# An antibody Fv against a bacterial GFA family protein

The surface that the antibody covered on this bacterial GFA family protein was a patchwork of strands, loops and short helical stretches, with hydrophobic side chains set among charged ones. All structures and binding outcomes described here were computed, and none came from an assay.

Target sequence: MTESESVPISGGCLCGAIRWEADLPPRASVLCHCDTCRRATGAGAVGWLVFDIAVFRFVRGEPQTYHTDTQADRTFCSTCGTPLTYHHSADRPGDMDVTSGSADAPDDRPPTKDIFVEEKLTWTTRAEGPHSRCDTNNTREIAQ

Starting Fv: VH: QVQLQQPGAELVKPGASVKLSCKASGYLAPYDYIHWVKQRPGHGLEWIGEIDPDTGETNYNEKIQKKATLTADKSSSTAFMQLSSLTSEDSAVYYCARSRGYDYFDVWGAGTTVTVSS VL: DILLTQSPAILSVSPGERVSFSCRASQSVDAFLHWYQQRTNGSPRLLIKYAKYSESGIPSRFSGSGSGTDFTLSINSVESEDIANYYCQQENSYPLTFGSGTKLEIK

A model of the two together, with the target as the first chain:
């Protein structure tokens, strides 16, 4: 799998009821360690692909939305439970975050940064490669 | 909408240090980085390094001697670059710029012109 | 370090003409190549990201193409406001590097 920057990036839920596409590469690929992402997904850390919201669309089905007390919308498949998107309309109106695990080619854009590291569980590891950008190898060959 | 505010000019003596500021107005996402770029007349653009303003983690251009030290003050949304042991070769315009996860720079400061009186 | 070689150093064209800027990398940067415009006394301005995607607010006359080692920025009908230096920049490998620049002049 090479970086297919010219083709739509796609993904969907476990059961196939919900499918999504994005027409541009993500602005960021991150691994989130925050408590709310852990509770929302049941995972120890969550990978996110951050897209320009204008190029993101659901192309099959409509997910269910949970409105958080922090003014964010989290979507998931109501049939299989797969967490799909996060959108904070006040702080990041132009971004649509999509779970990396729902991508069809999740290895194409590995996380380059861990976020909310102060909330990281002691038994989880940071993302592979130089996501902190400090230095052990100084190379960004992340598109394999 | 983010803007990066830099002072316009700094006049300094050889051998001294200067601390350049870059104040962000507006929201920086947790995956945003502040970069510093040097531009001398006739030398194009040279990447100095980057800092994560949330954690203080830095990454420097290894080709450049350790001239610069990057820091950030989260409470004031300000990134800093200290240049030490200044020489005439350090006279340049220094830009700060923002990246959003991947390292293309979508917001730039107006630049600080540093003049080292030789 | 990845060296980005831009050619030519100076382009001189008439208003309305199509112009192309070349950027060649010393090794593959895949699609991780971005283009900037810098007018005299101004800051760089992002034009094209990932070789071919226009930044929001950039006029449609600007386009980009290429992957790997050879990249092109094009202006399909040059306007007087396009007088500037143009730089490519790669993020495939640290350190991040910029090309040497191409100056666009209008006859």
């Amino acid at each position: 799998m090479t970086e297919s920057e010219s083709v739509p990036i796609s993904g969907g839920c476990l059961c196939g009821a919900i499918r999504w596409e994005a027409d541009l590469p993500p602005r960021a690929s991150v691994l989130c360690h925050c408590d709310t992402c852990r509770r929302a997904t049941g995972a120890g850390a969550v990978g996110w692909l951050v897209f320009d919201i204008a190029v993101f669309r659901f192309v099959r089905g409509e997910p269910q939305t949970y409105h958080t007390d922090t003014q964010a919308d989290r979507t998931f498949c109501s049939t299989c439970g797969t967490p799909l998107t996060y959108h904070h309309s006040a702080d990041r109106p132009g971004d649509m975050d999509v779970t990396s695990g729902s991508a069809d080619a999740p290895d194409d854009r590995p996380p380059t940064k861990d976020i909310f590291v102060e909330e990281k569980l002691t038994w989880t590891t940071r993302a592979e490669g130089p996501h902190s950008r400090c230095d052990t190898n100084n190379t960004r060959e992340i598109a394999q | 909408q983010v803007q990066l505010q830099q002072p316009g000019a700094e006049l300094v003596k050889p051998g001294a240090s200067v601390k350049l500021s870059c104040k962000a107005s507006g929201y920086l996402a947790p995956y945003d980085y502040i970069h510093w770029v040097k531009q001398r007349p006739g030398h194009g653009l040279e990447w100095i390094g980057e800092i994560d303003p949330d954690t203080g983690e830095t990454n420097y251009n290894e080709k450049i001697q350790k001239k610069a030290t990057l820091t950030a003050d989260k409470s004031s949304s300000t990134a800093f670059m200290q240049l030490s042991s200044l020489t005439s070769e350090d006279s340049a315009v220094y830009y700060c710029a923002r990246s959003r996860g991947y390292d293309y720079f979508d917001v730039w400061g107006a630049g600080t012109t540093v003049t080292v009186s030789s | 370090d990845i060296l980005l070689t831009q050619s030519p150093a100076i382009l001189s064209v008439s208003p309305g003409e199509r112009v192309s800027f070349s950027c060649r990398a010393s090794q593959s940067v895949d699609a991780f190549l971005h283009w900037y415009q810098q007018r005299t006394n101004g800051s760089p301005r992002l034009l094209i990201k990932y070789a071919k995607y226009s930044e929001s607010g950039i006029p449609s006359r600007f386009s980009g193409s290429g992957s790997g080692t050879d990249f092109t920025l094009s202006i399909n009908s040059v306007e007087s406001e396009d007088i500037a230096n143009y730089y490519c920049q790669q993020e495939n490998s640290y350190p991040l590097t910029f090309g040497s620049g191409t100056k666009l002049e209008i006859k």

HC and LC mark the antibody's heavy and light chains, numbered sequentially along each chain. Each step was compared with the baseline, the best design up to that point.

In the starting model, HC Y27, P30 and Y31 of CDR-H1 lay across a patch that included target V50, R92, I115 and F116. HC E50, D52 and D103 formed salt bridges with target K113, R133 and R140, while LC Y50 and Y53 rested near target P25.

## CDR-H3 and the flanking loops

Step 1 made the edit HC Y102P in CDR-H3, and predicted affinity fell. The tyrosine had packed against target P26, R27 and A28. Proline offered a much smaller ring and constrained the backbone, either of which could have hurt, but the variant could not be placed reliably. The baseline stayed.

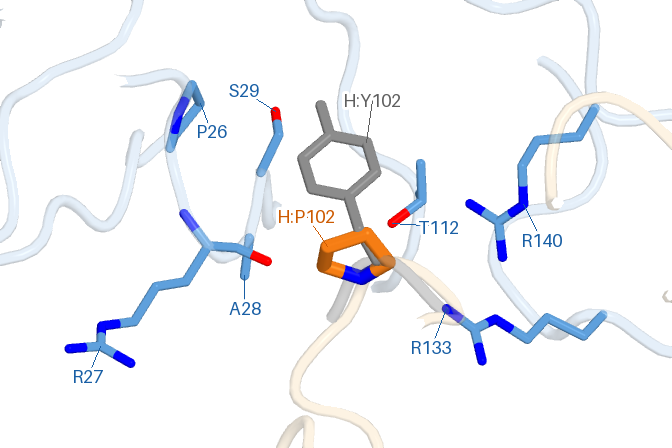
HC Y102P is laid onto the earlier pose near target P26, R27 and A28, with the old side chain gray, the new one orange and target residues blue. These views use one predicted model apiece and draw its polar contacts as dashes; the text counts only contacts that most of the models share.

Step 2 combined LC D30E in CDR-L1 with LC S93T in CDR-L3, and the design ranked about the same. LC D30 had no stable partner, and LC S93 only grazed target T139. The new pose was uncertain, though little change was plausible for conservative edits at the rim. Neither was kept.

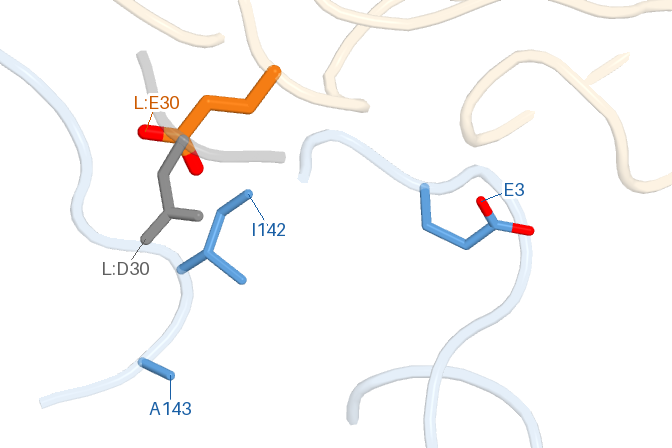
LC D30E is shown with target E3, I142 and A143.

In step 3, HC P30T in CDR-H1 left computed binding essentially level. The proline had packed on target I115 and F116 and hydrogen-bonded to target K113 through its backbone. Threonine might have done likewise, but no dependable pose emerged to show it. Proline was retained.

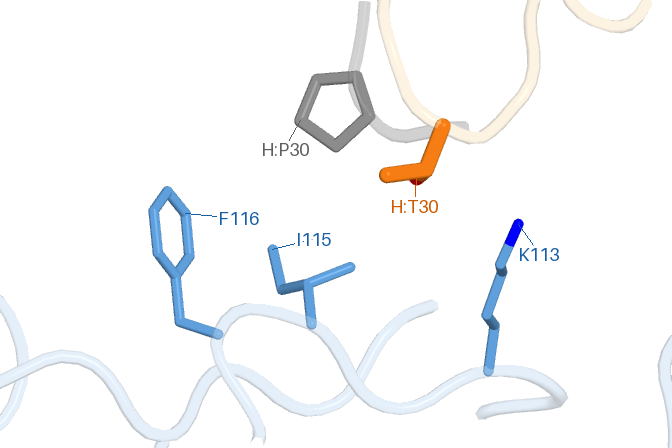
HC P30T is shown beside target K113, I115 and F116.

## The charges around target R27 and D52

Step 4 paired LC F32V in CDR-L1 with LC K49R in the framework, and predicted affinity rose. LC K49 had sat near the like charge of target R27. In a shifted pose, the arginine packed against target D52 and formed a salt bridge with it, an interaction suited to its long reach and broad charged group. LC position 32 had no consistent contact before or after.

The shift also gave HC D103 a salt bridge to target R27, while HC Y102 lost its packing there. The arginine seemed the likelier source of the gain, but it was never tested alone. Both edits entered the baseline.

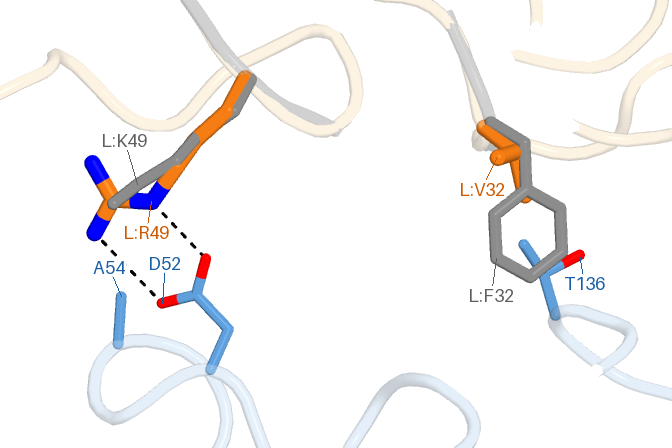
LC K49R and F32V are shown with target D52, A54 and T136, the old binder laid onto the new pose.

With HC D103G in CDR-H3, step 5 ranked better. The aspartate had packed on target R27 and paired with its charge, but it also lay close to the acidic target D52. Glycine made no lasting contact. Relief of that repulsion, perhaps with extra freedom for the loop, apparently outweighed the lost salt bridge. This design became the baseline.

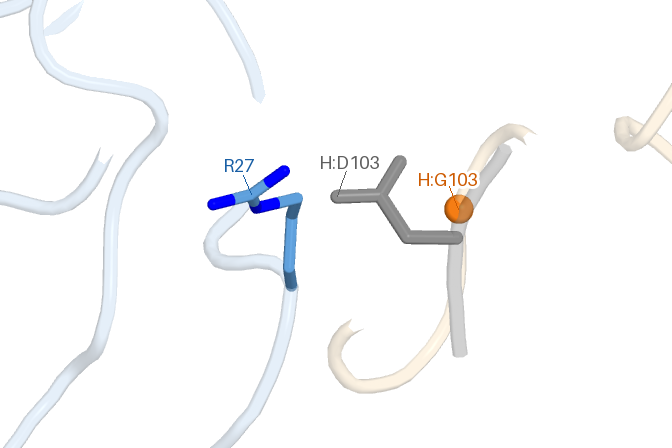
HC D103G is shown next to target R27.

## The loops facing target R27, R92 and R133

Step 6 introduced HC P30D together with HC Y102P, and computed binding went down. The aspartate kept the backbone hydrogen bond to target K113 and the packing on I115, but lost target F116. HC Y102 had packed on target R140 and made a backbone-to-backbone hydrogen bond with target R27, whereas proline, which has no amide hydrogen to donate, only brushed target R27 and N138. The pose moved, and HC R100 came off target R92. Step 1 made the new proline a suspect, although the aspartate may have contributed. Both edits were dropped.

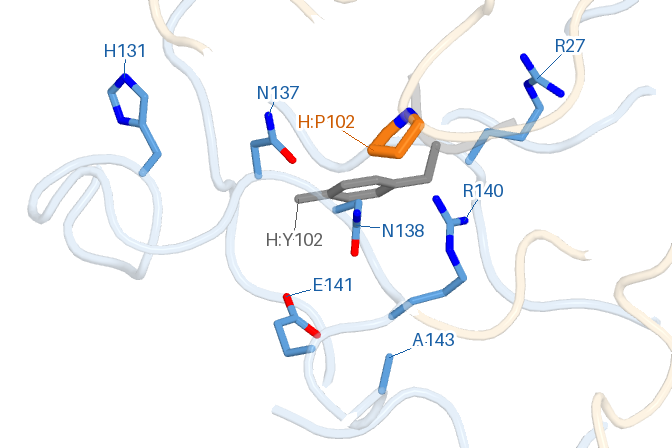
HC Y102P is shown among target R27, N138 and R140.

LC S93R and LC Y94W, both in CDR-L3, brought no clear change in predicted affinity in step 7. The arginine found no steady partner where serine had skimmed target N138 and T139. Tryptophan packed on target R133 in place of the tyrosine's contact with C134, and LC Y53 lost its packing on target A54. The exchanges may have roughly balanced, and the baseline stood.

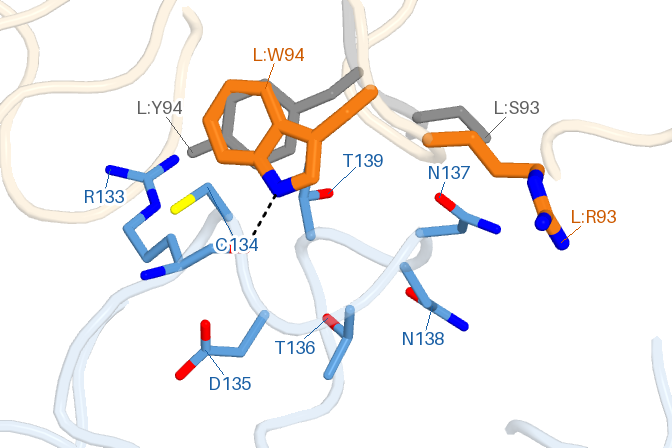
LC Y94W and S93R are shown along target R133, C134, N138 and T139.

For step 8, HC G101Y in CDR-H3 was joined by LC V32D, and predicted affinity fell sharply. The glycine had only just reached target R27, and the valine had no regular contact. A bulky ring might have crowded the loop, or the new charge might have been poorly accommodated, but without a trustworthy pose the cause remained open. The pair was discarded.

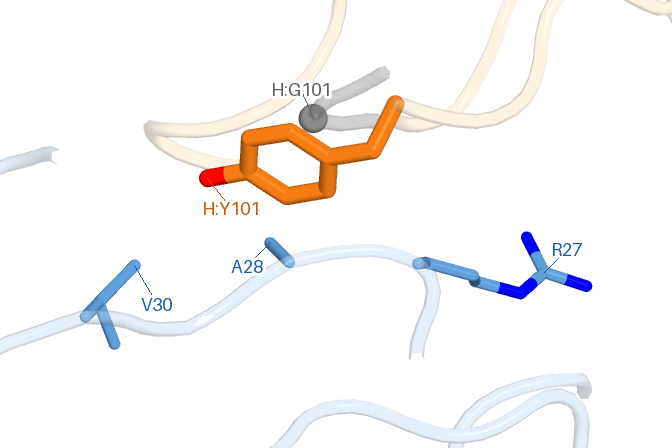
HC G101Y is shown near target R27, A28 and V30.

Step 9 tried HC Y102Q with LC Y50Q in CDR-L2 and was predicted to destabilize the complex. HC Q102 preserved the backbone hydrogen bond with target R27 but gave up the packing on R140. LC Q50 kept target L24 but lost target D52. A new salt bridge from HC R100 to target D95 did not make up the difference, which suggested that at least one flat aromatic ring mattered. Both tyrosines stayed.

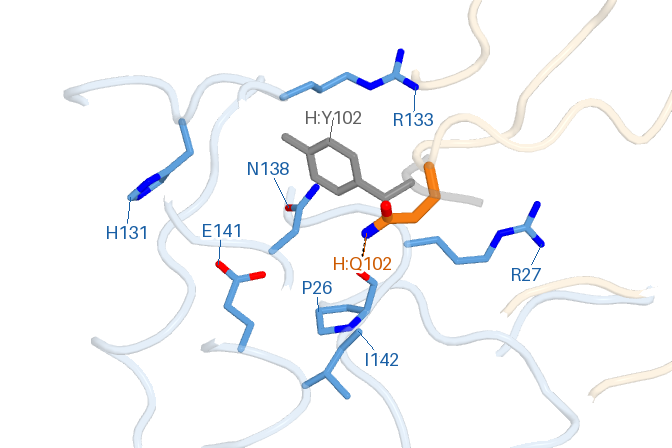
HC Y102Q is shown with target P26, R27, R133 and N138.

Step 10, HC Y31N in CDR-H1 with LC Y50V, ranked worse. HC Y31 had packed on target A28, V50 and R92 and hydrogen-bonded to R92 and D95, a dual role suited to a ring tipped with a hydroxyl. The shorter asparagine made only glancing contacts. Valine at LC 50, like glutamine, held target L24 but not D52. HC A29 also replaced HC Y27 against target R92. Either lost ring could have explained the decline, and neither edit was carried forward.

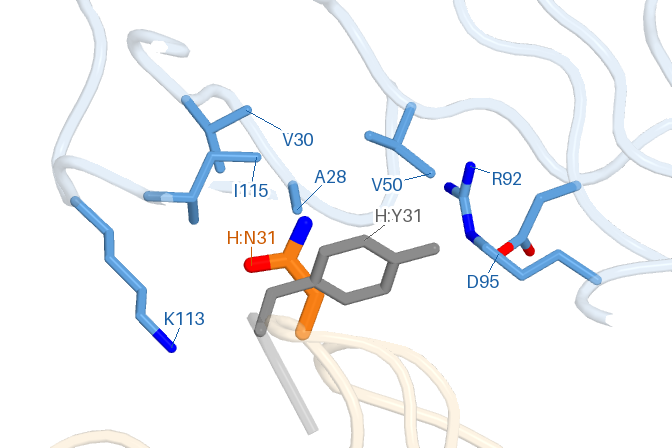
HC Y31N is shown facing target A28, V50, R92 and D95.

## The rim near target P25, K113 and R140

In step 11, the CDR-L1 edits LC D30S and LC V32F raised predicted affinity by a large margin. The restored phenylalanine packed on target P25 and R140, where valine had made no steady contact, and LC Y50 gained packing on target R27. The same phenylalanine had lacked a partner in the starting design, so its value seemed to depend on the pose and the surrounding edits. Serine lightly touched target E3, and removing an acid near that glutamate may also have helped. Both edits joined the baseline.

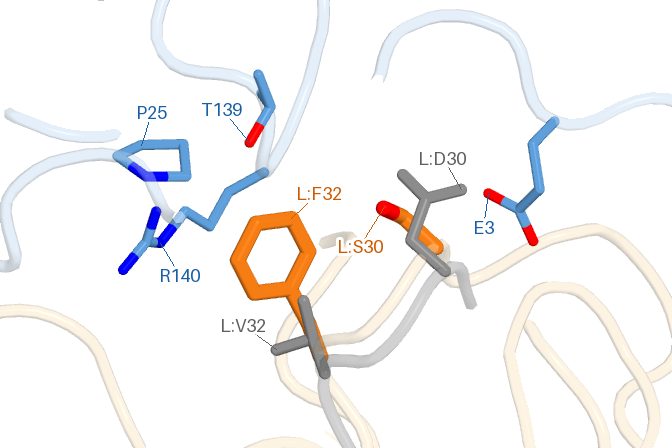
LC V32F and D30S are shown with target E3, P25 and R140.

Predicted affinity decreased in step 12, which made HC D54W in CDR-H2 and LC N92D in CDR-L3. HC D54 had packed on target K113 and formed a salt bridge with it, while the uncharged tryptophan scarcely met the lysine. LC D92 traded faint contacts with target R140 and E141 for a backbone hydrogen bond with T139. The lost charge pair was the more evident cost, though the edits were not separated. Neither was adopted.

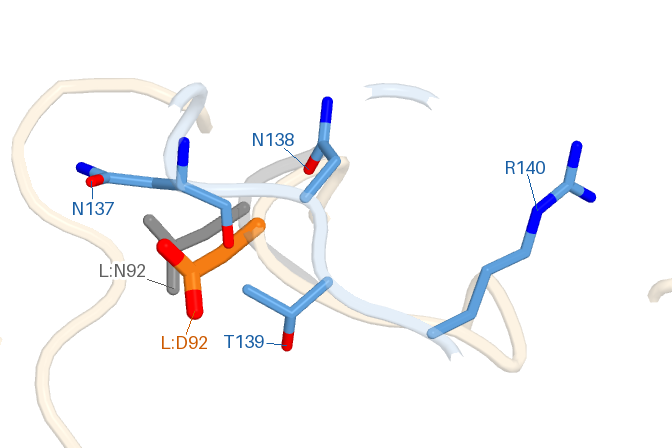
LC N92D is shown beside target N138, T139 and R140.

Step 13 made the single edit LC F32M, and computed binding went down. Methionine still packed on target P25 but no longer on R140. In this pose, hydrophobicity alone appeared insufficient, probably because a flat ring lay better against arginine than a flexible chain did. Phenylalanine remained.

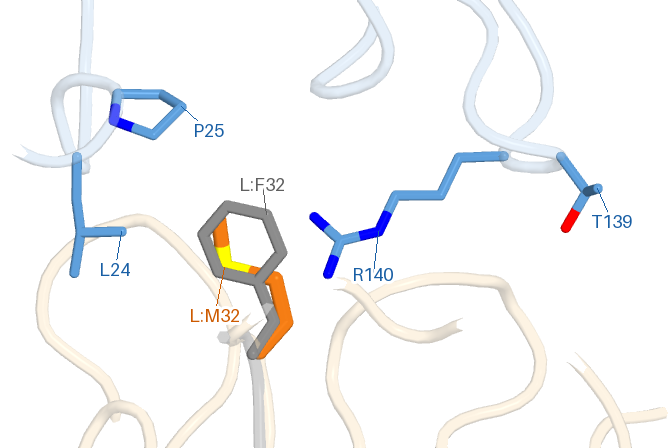
LC F32M is shown with target P25 and R140.

LC S30D and LC Y94K lowered predicted affinity in step 14. The aspartate lost serine's light touch on target E3. Lysine gave up the tyrosine's packing on target C134 and brought a positive charge close to target R133, a likely penalty. HC R100 gained packing on target R27 as LC Y50 lost it. Because the edits came together, the step did not establish the serine's own worth. The baseline was unchanged.

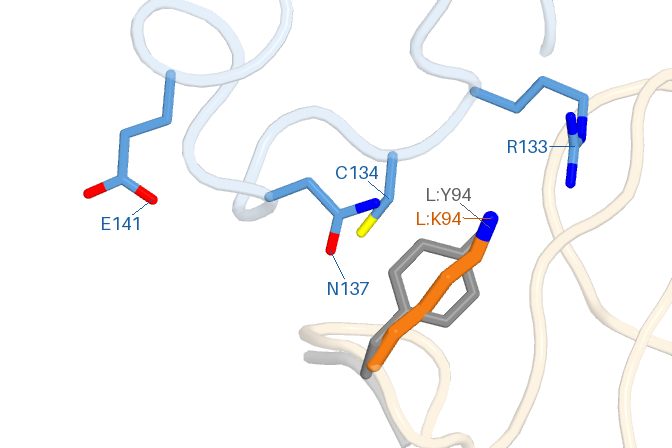
LC Y94K is shown near target R133 and C134.

## The interface as a whole

The best design came from step 11. It ranked far better than the start and had a confidently modelled interface. With LC F32 restored, its net edits were HC D103G, LC D30S and LC K49R.

Final Fv: VH: QVQLQQPGAELVKPGASVKLSCKASGYLAPYDYIHWVKQRPGHGLEWIGEIDPDTGETNYNEKIQKKATLTADKSSSTAFMQLSSLTSEDSAVYYCARSRGYGYFDVWGAGTTVTVSS VL: DILLTQSPAILSVSPGERVSFSCRASQSVSAFLHWYQQRTNGSPRLLIRYAKYSESGIPSRFSGSGSGTDFTLSINSVESEDIANYYCQQENSYPLTFGSGTKLEIK

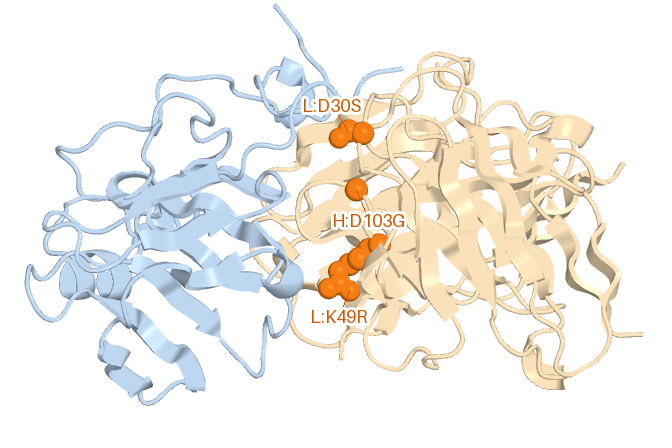
The final complex is shown with the target pale blue, the binder pale orange and the side chains that differ from the start as orange spheres.

The predictions favored aromatic side chains at HC 31 against target A28, V50 and R92, at HC 102 against target R27 and R140, at LC 32 against target P25 and R140, and at LC 50 against target L24, R27 and D52. Single edits supported this only at HC 102 and LC 32. Tyrosine or tryptophan appeared acceptable at LC 94.

They also favored matched charges: arginine at LC 49 for target D52, and acids at HC 52 and 54 for target K113 and at HC 50 for target R133, although HC 50 and 52 were never varied. Glycine was preferred to aspartate at HC 103, and serine at LC 30 was a more tentative choice. The clearest things to avoid were proline at HC 102, an acid close to target D52 and the loss of the interface rings. Paired edits also cautioned against a positive charge beside target R133, bulk at HC 101 and an acid at LC 32.